A minibinder for an ABM domain-containing protein

The target was an ABM domain-containing protein from a Chloroflexota bacterium, and the sequence used may be just one domain of it.

Target sequence: MTQPTAPVLLLTAWHLPRVRSMPRAFWLARRLDRDGRAAPGCVRMHRWISRRSVLLTSWWESRDAALAWRASSTFRELDERLRAIDGVEARVELRGGEDAES

The site lay mainly on the target's strands. It combined nonpolar side chains (L9, L11, W48, L55, W59) with charged ones (R44, R47, R91, E93, R95). The starting design, a 64-residue minibinder, met this surface with its second and third helices and adjoining loops.

Starting binder sequence: VSEPLAEIERRLRRLIAEAKSPKVREGARALLLFVDSNAEPVRDAIADIASQYERGENPAVNDQ

Every structure described here was computed, and each gain, loss or lack of change is likewise an estimate, not a measurement. Each step made one or two mutations in the binder and was compared with the running best, initially the starting design.

Step 1. The first mutations were D48->P + V61->Y. Binder D48, in helix 3, lay against target S50, while binder V61, in a loop, packed on target R47 and shared a backbone hydrogen bond with it. Predicted binding was greatly reduced, and the pair was dropped. No reliable bound arrangement emerged. Proline may have disrupted the helix, or tyrosine may have crowded the backbone pairing, but their effects could not be separated.

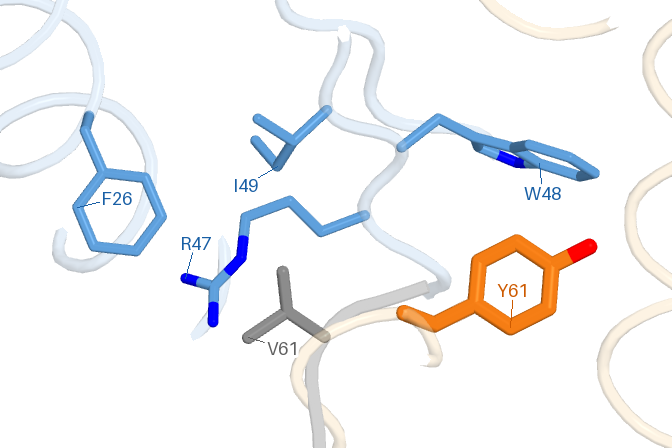
V61->Y is shown beside target F26, R47, W48 and I49, with the old side chain gray, the new one orange and target residues blue. In every panel, a dashed line is a polar contact in that particular model; the text goes by what most predictions agree on, which may be fewer bonds.

Step 2. P41->Q replaced a helix 3 proline that rested on target H15. The result was much weaker predicted binding, so proline stayed. The complex could not be modelled with confidence. A flexible polar chain may have been a poor substitute for the compact ring, though no contacts were available to confirm this.

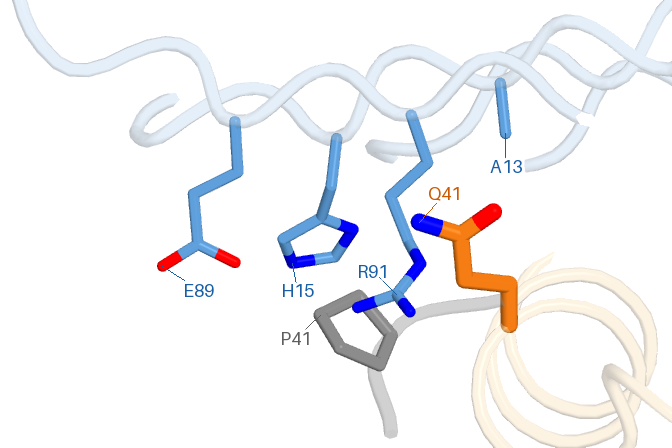
P41->Q is shown with target A13, H15, E89 and R91.

Step 3. P59->R altered a loop residue that only grazed target R47, W48 and I49. Predicted binding was essentially unchanged, and the mutation was not kept. The arginine found no consistent partner, although binder E26 gained packing on target W59. This side chain probably contributed little in either form.

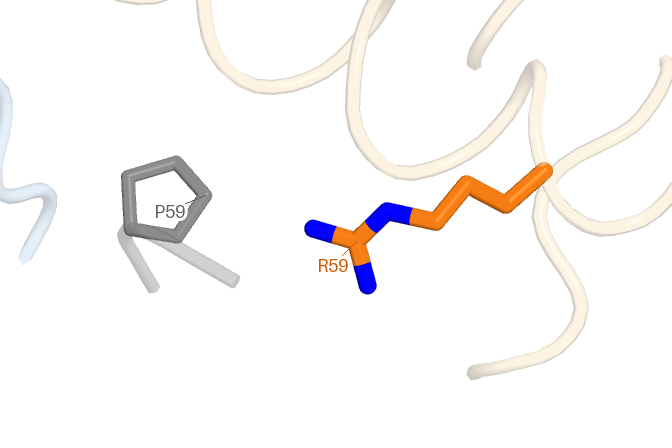
P59->R is shown with the old binder laid onto the new pose and no target residue near enough to draw.

Step 4. Next came A60->L, at a loop alanine that packed on target W48. Predicted binding improved, making this the running best. Leucine reached target H46 as well as W48, and neighbouring binder P59 gained a backbone hydrogen bond with target I49. The larger nonpolar side chain probably covered more of the two rings and helped seat the loop along the strand.

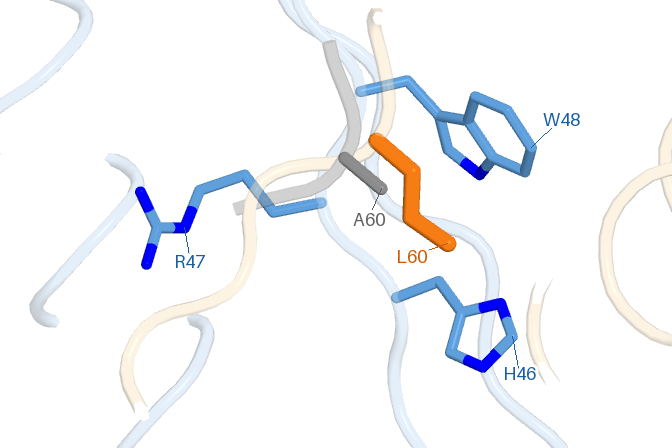
A60->L is shown with target H46, R47 and W48.

Step 5. L33->A shortened a helix 2 residue whose side chain packed on target L9 and whose backbone hydrogen-bonded to target R95. Predicted binding was stronger, and the alanine was carried forward. The L9 contact disappeared, but the backbone bond survived. Binder F34 packed on target L10, and binder D48 and Q52 bonded to the backbones of target R51 and I49, respectively. Removing bulk may have let the binder settle more comfortably, so a lost contact need not be costly.

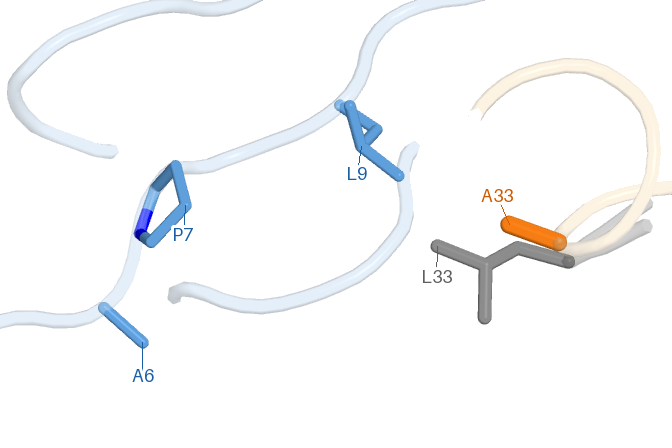
L33->A is shown with target A6, P7 and L9.

Step 6. D48->Q changed the aspartate that now hydrogen-bonded to target S50 and the backbone of target R51. Predicted binding stayed about level, and the running best stood. Glutamine only brushed those residues, and binder Q52 lost its bond to target I49, while binder K23 gained a backbone hydrogen bond to target H46. The gain may have offset the losses, or the lost bonds may have been worth little.

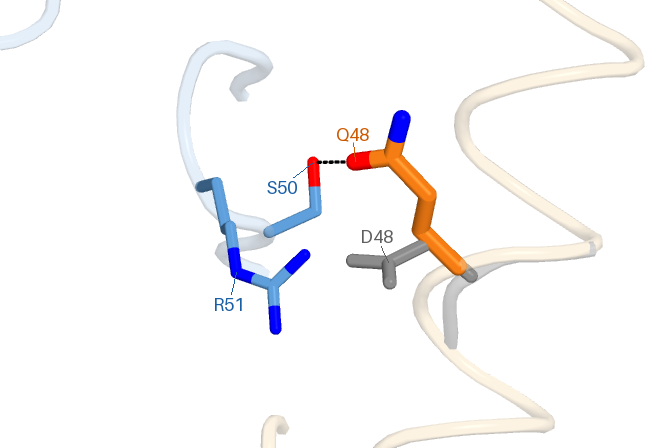
D48->Q is shown with target S50 and R51.

Step 7. The mutations were K23->L + D63->N. Binder K23, in helix 2, packed on target H46. Binder D63, in the terminal loop, formed a salt bridge with target R47 but also sat near the like-charged target D33. Predicted binding fell sharply, and both were discarded. With no trustworthy model of the complex, the loss could not be assigned to either removed charge.

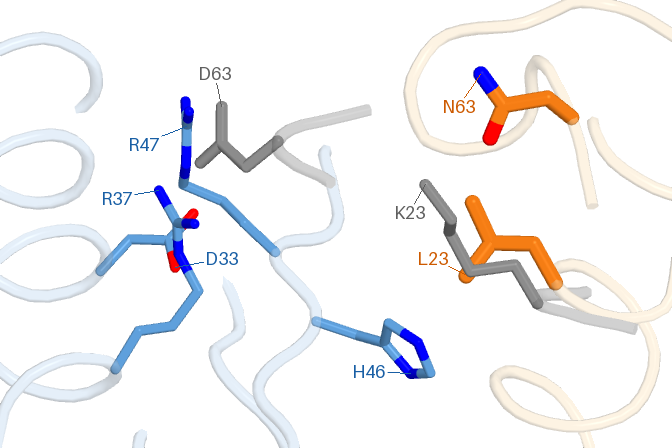
K23->L + D63->N is shown on the earlier design's pose, with target D33, R37, H46 and R47.

Step 8. A30->I + L60->A enlarged one side chain and shrank another. Binder A30, in helix 2, lightly touched target L9, T57 and W59, and binder L60 packed on target H46 and W48. Overall, predicted binding was about unchanged, so neither was adopted. Isoleucine packed on target H46, W48 and T57, whereas A60 retained only W48. Binder E26, I49 and Y53 also gained contacts. Since leucine had outperformed alanine at position 60, isoleucine may have compensated by covering the same rings from another direction.

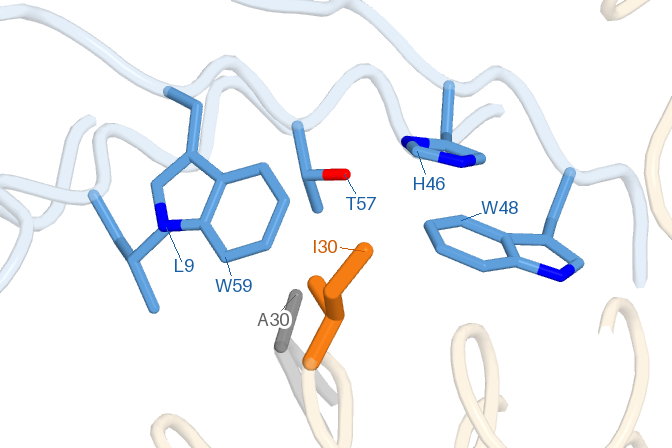
A30->I is shown with target L9, H46, W48, T57 and W59.

Step 9. P41->S + L60->T put small hydroxyl-bearing residues in place of the proline on target H15 and the leucine on target H46 and W48. Predicted binding hardly moved, and the running best was retained. Serine still touched H15, but threonine kept only W48, and binder P59 lost its backbone bond to target I49. The contacts did not explain why these losses were tolerated. Evidently position 41 did not strictly require proline, nor exclude every polar residue.

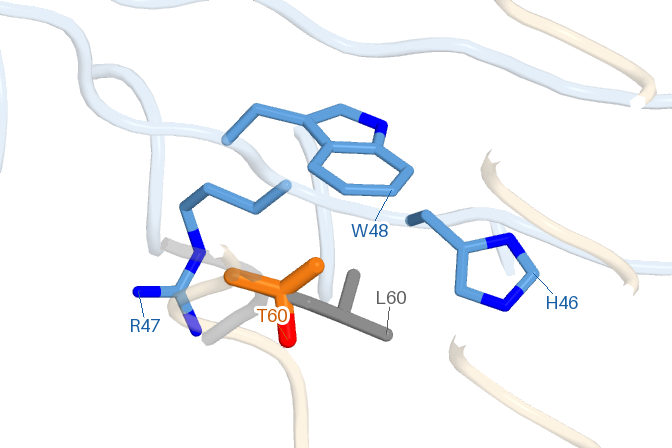
L60->T is shown with target H46, R47 and W48.

Step 10. P41->F + D48->N again replaced the proline on target H15, along with the aspartate bonded to target S50 and R51. This pair improved predicted binding and became the running best. Phenylalanine spread across target A13, W14, H15, E89 and R91. Asparagine bonded to both S50 and R51 and added packing on R51. Binder I49 gained contact with target S50, while binder Q52 lost its bond to target I49. A broad, rigid ring plausibly covered this patch better than proline, serine or glutamine could, but neither mutation was tested alone.

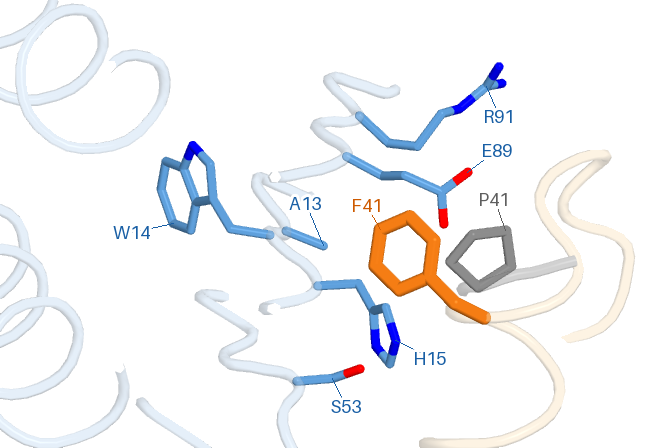
P41->F is shown with target A13, W14, H15, S53, E89 and R91.

Step 11. D63->F changed the loop aspartate, which by now had no persistent target contact. There was no appreciable change in predicted binding, and aspartate remained. Phenylalanine packed on target R30, but a peripheral contact from a probably mobile tail seemed to add little.

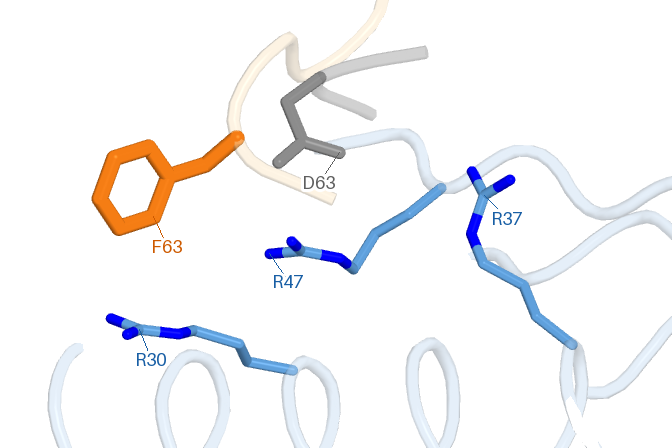
D63->F is shown with target R30, R37 and R47.

Step 12. In E26->Q + S37->E, both original residues made polar contacts. Binder E26, in helix 2, formed a salt bridge with target R44 and packed on target R44, H46 and W59. Binder S37, in a loop, hydrogen-bonded to target E93. Predicted binding was far weaker, and the pair was set aside. No convincing docked structure was obtained. Glutamine would forfeit the salt bridge, and glutamate would bring negative charge beside E93, so either or both could have been responsible.

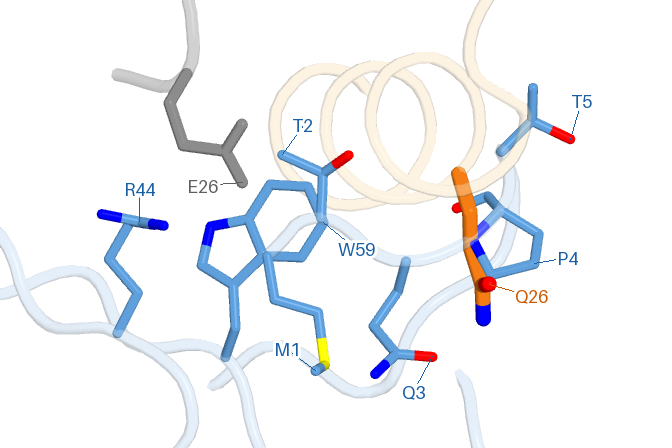
E26->Q is shown on the earlier design's pose, with target residues including R44 and W59.

Step 13. L31->R replaced a helix 2 leucine that packed on target W48. A large reduction in predicted binding followed, so leucine was kept. The binder could no longer be placed reliably. Arginine probably suited this nonpolar contact poorly, since its long, charged side chain would need room and polar partners.

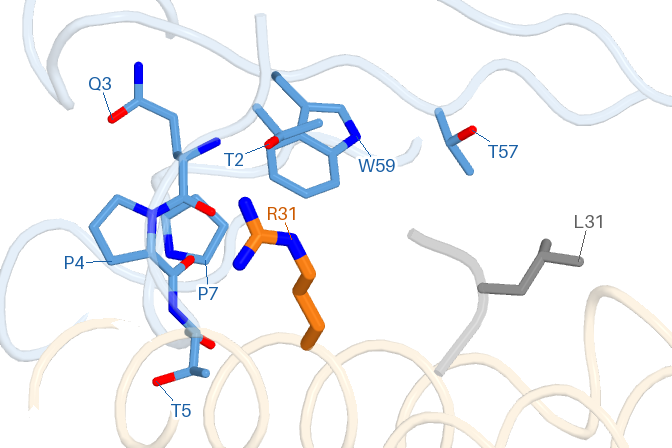
L31->R is shown on the earlier design's pose, with target residues including P7, T57 and W59.

Step 14. A45->M + N48->W enlarged two helix 3 residues: the alanine against target L55 and the asparagine bonded to target S50 and R51. Predicted binding was severely reduced, and neither mutation went forward. The model gave no dependable interface. The extra bulk may have held the helix off the target, and tryptophan was unlikely to reproduce asparagine's bonds, but the individual effects remained unknown.

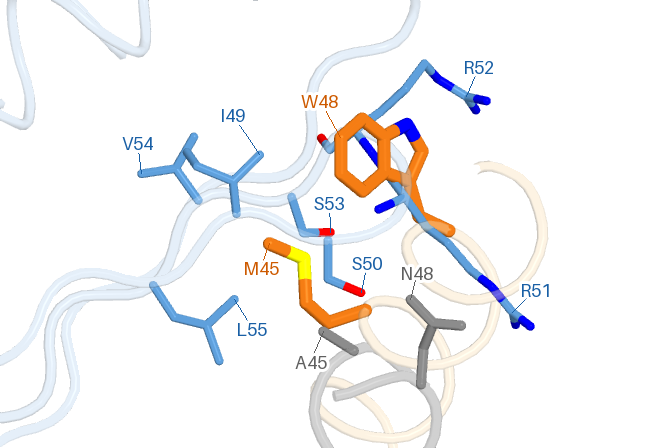
A45->M + N48->W is shown on the earlier design's pose, with target residues including S50, R51, S53 and L55.

Step 15. A33->Y introduced an aromatic ring at the alanine whose backbone bonded to target R95. The variant had much weaker predicted binding and was dropped. Although it yielded no well-defined complex, the trend from alanine through leucine to tyrosine suggested limited room beside target L9 and R95.

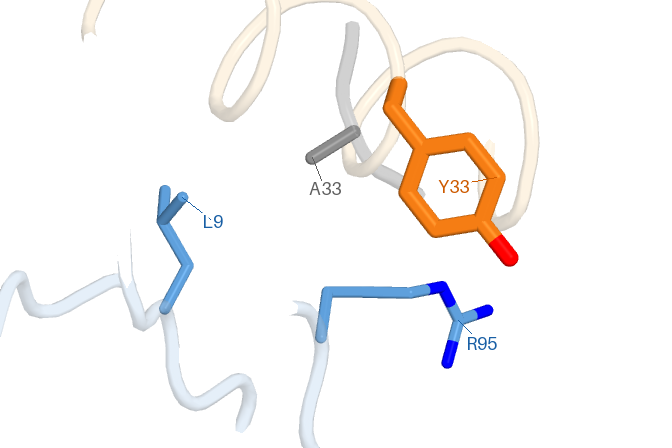
A33->Y is shown on the earlier design's pose, with target L9 and R95.

Step 16. A28->L + A45->S changed a helix 2 alanine that just skimmed target W48 and the helix 3 alanine on target L55. Predicted binding was stronger, and both were kept. Leucine still made only marginal contact with W48. Serine preserved the L55 packing and added a hydrogen bond to target S53, while binder K23 gained a backbone bond to target H46. A hydroxyl that adds a bond with little bulk offers a plausible explanation, though leucine may also have contributed.

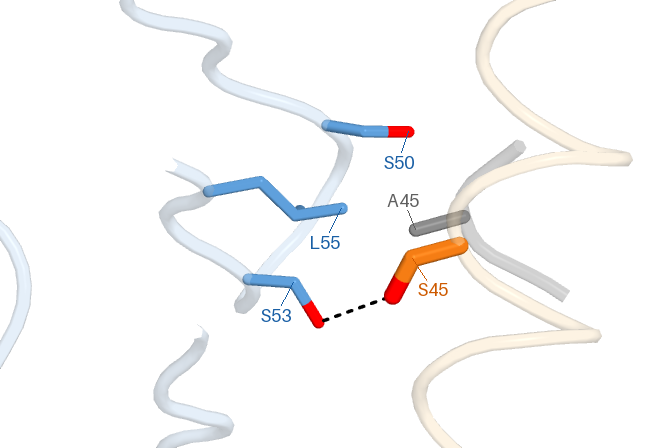
A45->S is shown with target S50, S53 and L55.

The design from step 16 was the overall best, carrying A28->L + L33->A + P41->F + A45->S + D48->N + A60->L. Its predicted binding was far stronger than that of the starting design, and its interface was modelled with confidence.

Final binder sequence: VSEPLAEIERRLRRLIAEAKSPKVREGLRALLAFVDSNAEFVRDSIANIASQYERGENPLVNDQ

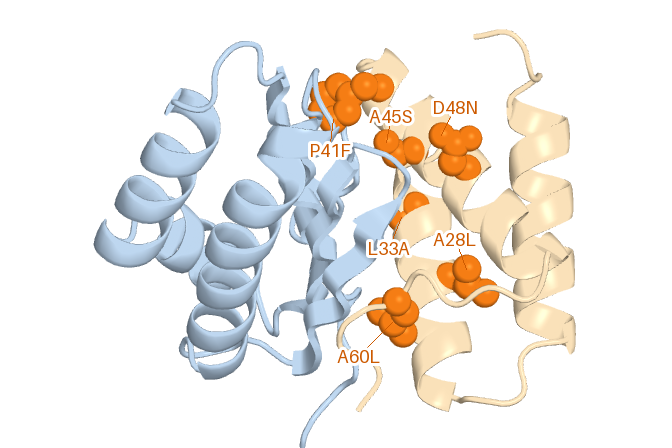
The whole final complex is shown with the target pale blue, the binder pale orange and side chains that differ from the start as orange spheres.

For this target, the predictions favored nonpolar cover over the strands. Binder L31, I49, Y53 and L60 gathered on target W48, binder F34 lay across target L9 to L11, and binder V42 met target L11 and R91. Position 60 gained from leucine, though smaller residues were tolerated alongside other mutations. Position 33 did best with alanine. An aromatic ring at 41, serine at 45 and asparagine at 48 were also favored, each on evidence from paired mutations.

Polar contacts framed this packing in the final model. Binder E26 and D36 formed salt bridges with target R44 and R95, and binder S37 bonded to target E93. The backbones of binder P59 and V61 paired with target I49 and R47, while side-chain changes at binder 59 and 63, made singly, mattered little.

The predictions argued most directly against arginine at binder position 31, tyrosine at 33 and glutamine at 41. They also disfavored, as pairs, bulky residues at 45 and 48, proline at 48 with tyrosine at 61, removing the charges at 23 and 63, and neutralizing 26 while making 37 acidic.